Swaps in a nanobody against a pRiA4b Orf3-like protein

The target is a plasmid pRiA4b Orf3-like domain-containing protein from Gammaproteobacteria.

Target sequence: MNAAHIYQLRIDLRGSRPSIWRRVQVPDHIALDQLHRVIQAAMNWLGKNPYYFLIRELYFCSASHEEMMMQNNVFQADMLLKHLKLAPTASFQYACGEICQWSHDVCLEKILPVQSEQIYPRCLDGKGASPPEDCDGVSGYKKLLKLMKNSESKVSYLLDERFVAGFDPDHFDLVGINKILHLLDRQINYFYQDILPQ

Starting nanobody, numbered sequentially: EVQLVESGGGLVQAGGFLRLSCELRGSTFSNNAMAWFRQAPGKEREFVAGMSGKTYYAEFVKGRFTISRDNAKSTVYLQMSSLKPEDTAIYFCARRDHVFVNRDEDQYDYWGRGTQVTVSS

The two are predicted to dock like this:
């Protein structure tokens, strides 16, 4: 009889200064395409852009990378996280965006028993606001932050005005993130039960 | 050892065209990502175009430049057209030990020495 487990993941946006990161808990039966949606929600991104995971030299990618799947080491992102048999402290990469300009380091911190009163997936903690998804990666975000400090902004019309006005780089919205993640809960658990006999 | 050898740079008038070449020596060409970066004087190196299974272009050059490759010659090309003075830079070829293109220069494992492109007004 298998007990369900929870993977606790630390997700760091690579190259971010100041550091931007999230800590989430997901069910061990999550598929990688579902983990993609969890990460997008934790970063307040729409999840519409291409993505891949790089795990032990294997690539698991979105359908928009279908032509890459002619290679031996490139697969669809329908692999279940538990079937990769990762041990705590194992790390892997997640990248998303048109040119995969948003690279993340993902670390498996802990494998925990399911707590029956808890809803998964959930975000436990984090730091920093996510860059606007349409920035040109971390380098583009760094330029944006410099422009915001200078208050002189002929350049503000070159950026999303909604974003420039009222954006707080230090704001981490744990409550809002978890509202989005709770919407994903039903989709993740329903899909898993329909695919795998229990 | 892996080497990248660029050629095809030079002086050209605004509105003109050039084709840059980058030959990979010392490794299997494969579908690992190849890219062109450029660096103008006093500026940081920036992504221009890249390819592996798909092609990718920086916004500022989309529609004017085309990246392509010839597997038999282990060569990647950058066809540049409608050149502008602001395209003046040293153009570098780069390769990853990775099948996906990335815009960040620190993600590339091998670099050529670069080839100068100068666009006069």
């Amino acid at each position: 009889m298998n007990a369900a487990h929870i993977y606790q993941l630390r997700i760091d946006l690579r190259g971010s200064r100041p550091s931007i990161w999230r800590r989430v808990q997901v069910p061990d039966h999550i598929a990688l395409d579902q983990l993609h949606r969890v990460i997008q929600a934790a970063m307040n991104w729409l999840g519409k852009n291409p993505y891949y995971f790089l795990i032990r030299e294997l690539y698991f990618c979105s359908a928009s990378h279908e032509e890459m799947m002619m290679q031996n080491n490139v697969f669809q992102a329908d692999m279940l996280l538990k079937h990769l048999k990762l041990a705590p402290t194992a790390s892997f990469q997640y990248a998303c965006g048109e040119i995969c300009q948003w690279s993340h380091d993902v670390c498996l911190e802990k494998i925990l028993p399911v707590q029956s009163e808890q809803i998964y997936p959930r975000c436990l903690d984090g730091k920093g606001a996510s860059p606007p998804e349409d920035c040109d990666g971390v380098s583009g975000y760094k330029k944006l932050l410099k422009l915001m400090k200078n208050s002189e902004s002929k350049v503000s019309y070159l950026l999303d005005e909604r974003f420039v006005a009222g954006f707080d780089p230090d704001h981490f919205d744990l409550v809002g993130i978890n509202k989005i993640l709770h919407l994903l809960d039903r989709q993740i658990n329903y899909f898993y039960q329909d695919i795998l006999p229990q | 050892e892996v080497q990248l050898v660029e050629s095809g740079g030079g002086l050209v008038q605004a509105g003109g065209f050039l084709r840059l070449s980058c030959e990979l020596r010392g490794s299997t060409f494969s579908n690992n990502a190849m890219a062109w970066f450029r660096q103008a004087p006093g500026k940081e190196r920036e992504f221009v175009a890249g390819m592996s299974g798909k092609t990718y272009y920086a916004e500022f050059v989309k529609g004017r430049f085309t990246i392509s490759r010839d597997n038999a010659k282990s060569t990647v090309y950058l066809q540049m057209s409608s050149l502008k003075p602001e395209d003046t830079a040293i153009y570098f070829c780069a390769r990853r030990d990775h099948v996906f293109v990335n815009r960040d220069e620190d993600q590339y494992d091998y670099w050529g020495r670069g080839t100068q492109v100068t666009v006069s007004s």

Every structure here is modeled and every binding effect predicted, not measured.

How do N31L and V99M affect affinity? The binder's N31 (CDR1) rests on target Q71, and its V99 (CDR3) on target Y59, M68 and Q71.

Prediction: Affinity decreases, and the starting design remains the incumbent. The variant has no reliable pose, so contacts cannot explain the loss.

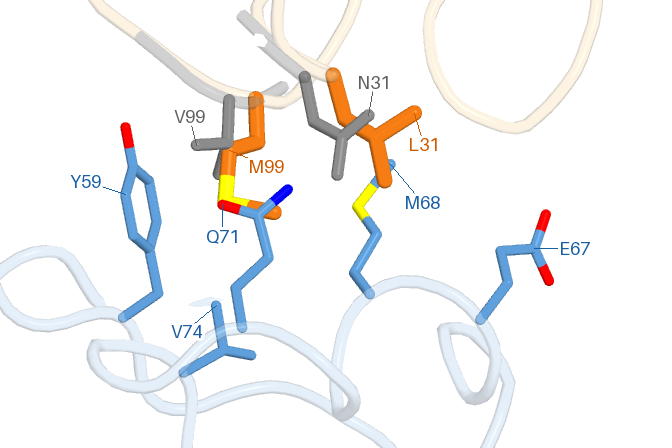
V99M and N31L near target Y59, M68 and Q71, with old side chains gray, new ones orange and target residues blue. In every panel, a dashed line is a polar contact in that particular model; a bond that most other predictions lack is treated as absent in the text.

What would you expect from G53A with Y56K? In the binder's CDR2, G53 grazes target E67 and M68, while Y56 lies against target I99.

Prediction: Probably much weaker binding, with no dependable pose. Lysine may cover the greasy isoleucine less well than a ring does.

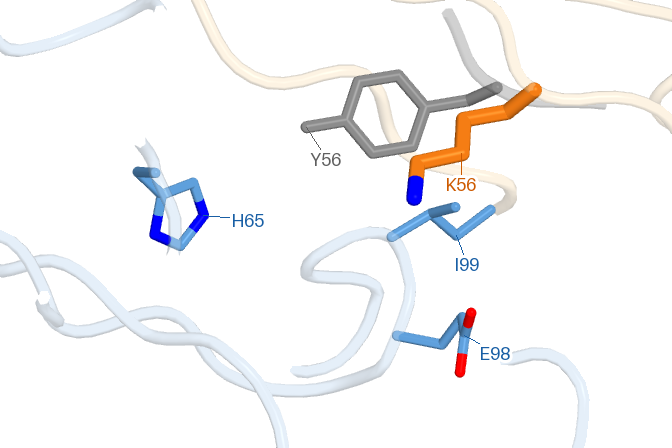
Y56K beside target H65, E98 and I99.

Do Y56E and Y57F do anything to binding? Binder Y56 leans on target I99, while its neighbor Y57 makes no lasting contact.

Prediction: Yes, they weaken it greatly, leaving placement uncertain. A carboxylate may suit that nonpolar contact poorly.

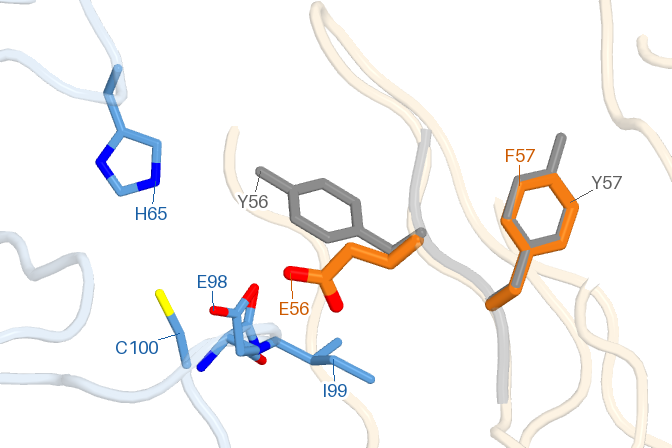
Y56E and Y57F overlaid on the earlier pose, near target E98 and I99.

What is the effect of Y56W and Y57R, at the same two binder positions?

Prediction: Affinity falls sharply, again without a trustworthy pose. Aromatic character at 56 may not suffice, though the arginine could equally be responsible.

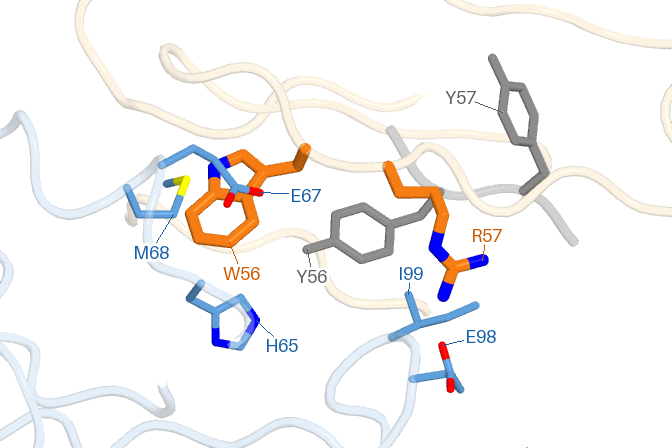
Y56W and Y57R overlaid on the earlier pose, near target H65, E98 and I99.

What might Y56V and V99I do together? They alter the binder's contact with target I99 and its packing on target Y59, M68 and Q71.

Prediction: Probably weaken binding, and no pose is convincing. Valine may be too short to replace the tyrosine.

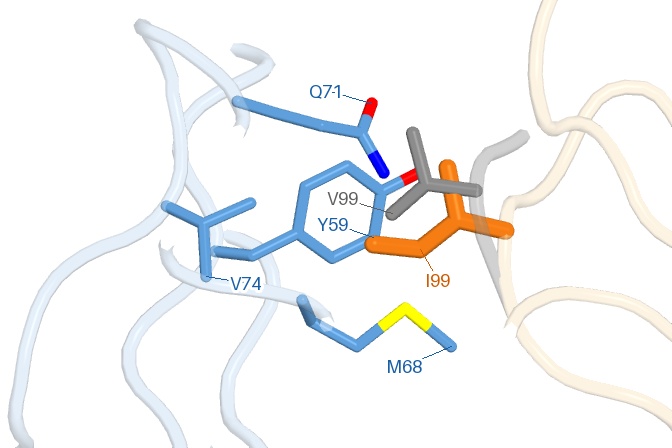
V99I among target Y59, M68, Q71 and V74.

Does V99I with G53V change binding? Binder V99 sits on target Y59, M68 and Q71, and binder G53 only brushes target E67 and M68.

Prediction: Yes, it strengthens it, and this variant becomes the incumbent. V53 now presses against E67 and M68, plausibly filling space that glycine leaves empty. The binder's I99 keeps valine's partners and adds a backbone hydrogen bond to Y59, while binder K54 bonds to the target's S64 backbone. Neither swap can take sole credit.

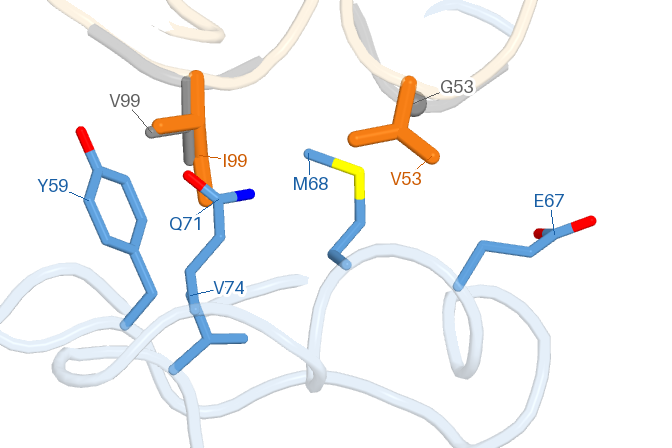
V99I and G53V against target Y59, E67, M68 and Q71.

How does affinity respond to K54R and Y56R? Binder K54 bonds to the target's S64 backbone and touches E67, while binder Y56 meets target I99.

Prediction: Affinity drops steeply, with no settled pose. Every variant replacing Y56 has lost, suggesting that the tyrosine matters, although each carries a second swap.

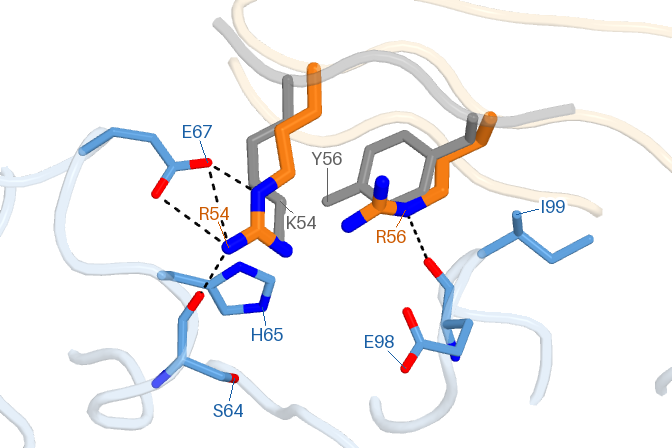
K54R and Y56R near target S64, E67 and I99.

What would N31L and S52D do to binding strength? Binder N31 contacts target Q71, and binder S52 (CDR2) skims target M68.

Prediction: Probably weaken it greatly, and the pose is unresolved. A charge beside methionine may be costly, and leucine cannot offer Q71 a polar side chain.

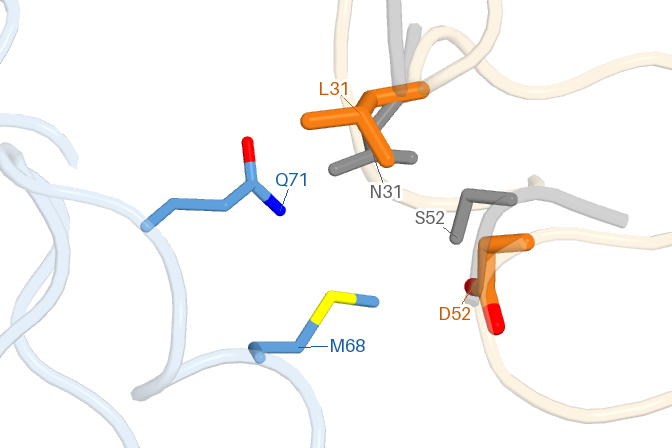
N31L and S52D beside target M68 and Q71.

Do N32S and V101L matter? Binder N32 (CDR1) has no persistent target partner, and binder V101 (CDR3) lightly touches target I99 and C100.

Prediction: Yes, they weaken binding severely, and no credible pose emerges. Such sparse original contacts do not explain it.

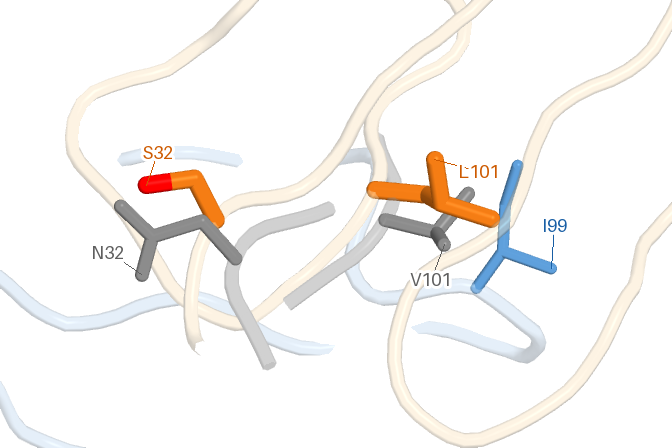
V101L and N32S, with target I99.

How do I99V and R103Y affect affinity? Binder I99 engages target Y59, M68 and Q71. Binder R103 (CDR3) forms a salt bridge with target D136 and a backbone hydrogen bond with target I99, packing against both.

Prediction: Affinity decreases greatly, with placement in doubt. Valine holds a pose in the starting design, so suspicion falls on the tyrosine, which cannot make the salt bridge.

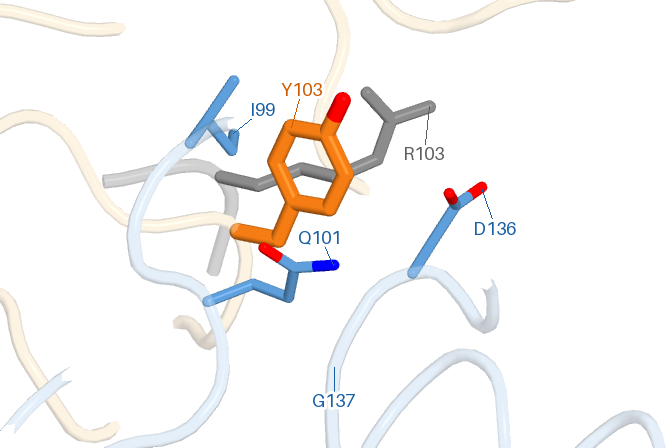
R103Y near target I99, Q101 and D136.

What would you expect of N31S and V101N? Binder N31 lies against target Q71, and binder V101 grazes target I99 and C100.

Prediction: Probably weaker binding. S31 scarcely reaches Q71, and N101 only brushes target I99. A shorter side chain at 31 and a polar one at 101 may both loosen the fit.

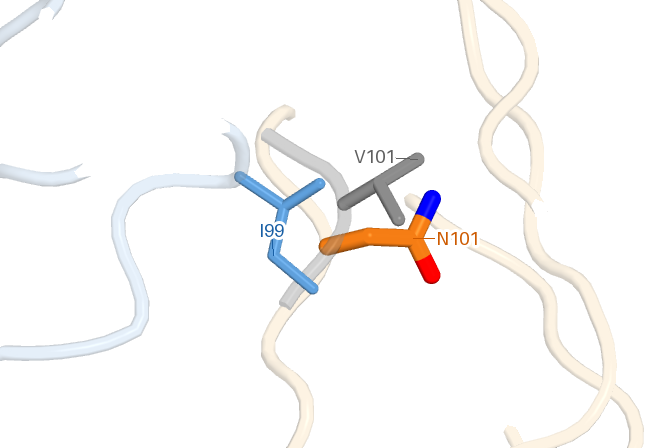
V101N beside target I99.

Do H98D and I99L do anything to binding? In the incumbent's CDR3, H98 only skims target L54, Y59 and Q93, while the binder's I99 contacts target Y59, M68 and Q71.

Prediction: Yes, they strengthen it, and both carry into the new incumbent. D98 hydrogen-bonds to target Y52 and Y59, probably because a carboxylate readily accepts bonds from tyrosine hydroxyls. L99 gives up M68 but keeps Q71 and the backbone bond to Y59. Binder N31 also gains a hydrogen bond to target Q71, binder R45 a backbone bond to target K143, and binder R103 a salt bridge to target E98. The two swaps' contributions cannot be separated.

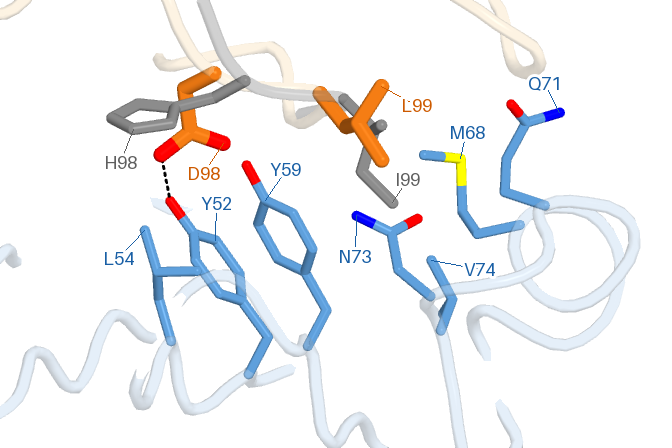
I99L and H98D near target Y52, Y59, M68 and Q71.

What is the effect of V53G and R103K? Binder V53 rests on target E67 and M68, and binder R103 bridges target E98 and D136 while bonding to the target's I99 backbone.

Prediction: Affinity falls sharply. G53 hardly touches its partners. K103 keeps the D136 bridge but loses E98 and the backbone bond, and binder E105 loses its bridge to target K143, despite new contacts elsewhere with target Q101 and S139. Arginine's broad tip probably spans two acids better than lysine's, though the lost valine may matter too.

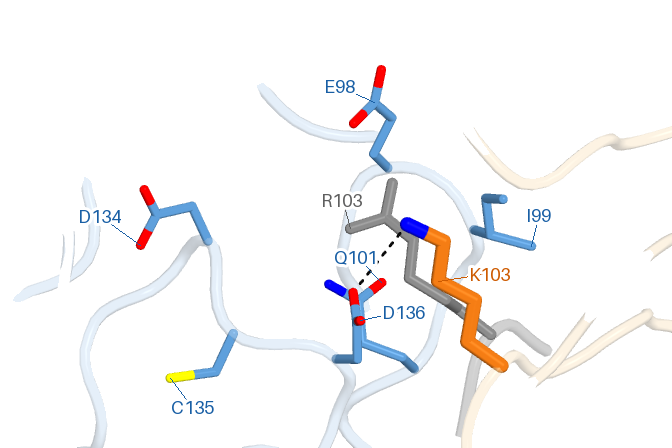
R103K among target E98, I99 and D136.

What might F100Y and D106P do? In the binder's CDR3, F100 nestles among target Y52, Y59, C61, H65 and M68, and D106 touches target S139.

Prediction: Probably weaken binding greatly. Y100 gains a hydrogen bond to H65 but leaves C61 and M68, while P106 meets target G15. The binder shifts, gaining a salt bridge to target K142 but losing its hydrogen bonds to target Q71 and K143. The hydroxyl may fit the pocket poorly, or proline may distort the loop.

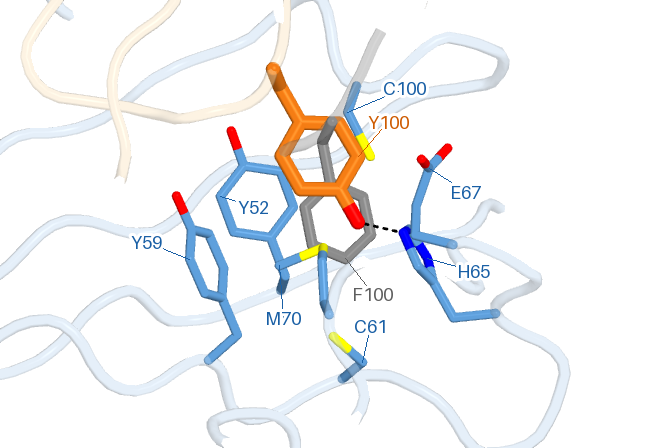
F100Y among target Y52, Y59, C61 and H65.

Do D98F and N102Q change binding? Binder D98 hydrogen-bonds to target Y52 and Y59, and binder N102 (CDR3) to target S103 and the C100 backbone.

Prediction: Yes, they weaken it greatly. F98 lies against target Y52, Y59, C61 and V74 without aspartate's bonds, and Q102 keeps C100 but loses S103. The pose moves, again breaking the bonds to target Q71 and K143. The added packing apparently cannot repay the lost polar pairings.

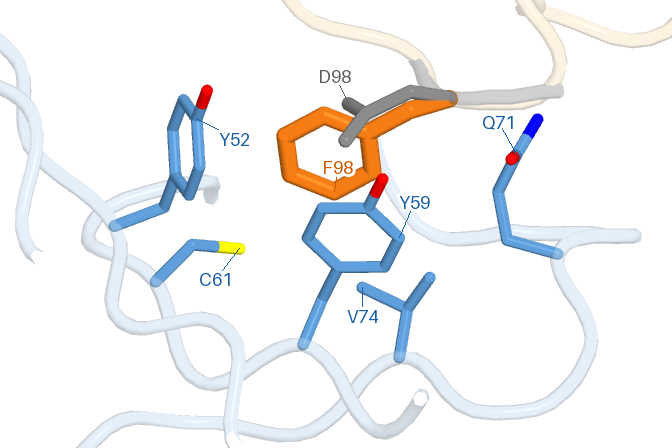
D98F near target Y52, Y59, C61 and V74, with the old binder overlaid on the new pose.

Which design comes out best? The incumbent carrying G53V, H98D and V99L relative to the start is predicted to bind far better than the original, with moderate confidence in its interface.

Final sequence: EVQLVESGGGLVQAGGFLRLSCELRGSTFSNNAMAWFRQAPGKEREFVAGMSVKTYYAEFVKGRFTISRDNAKSTVYLQMSSLKPEDTAIYFCARRDDLFVNRDEDQYDYWGRGTQVTVSS

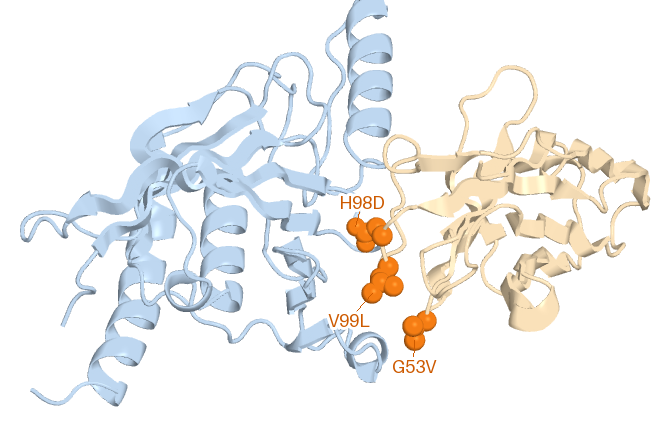
The final complex, with the target pale blue, the binder pale orange and the changed side chains as orange spheres.

What does this target want from a binder? The predictions favor an interface carried mainly by CDR3: a small hydrogen-bond acceptor at 98 for target Y52 and Y59, a branched aliphatic residue at 99, and phenylalanine at 100 in the neighboring pocket. Asparagine at 102 reaches target C100 and S103, and arginine at 103 pairs with target E98 and D136. Around this core, they favor binder V53 against target E67 and M68, binder Y56 and framework F47 against target I99, and binder N31 for target Q71.

The predictions disfavor replacing binder Y56 or R103, putting a charge at 52 or phenylalanine at 98, and disturbing positions 100 to 102 or 106. Because every variant pairs two swaps, each single-position preference remains an inference.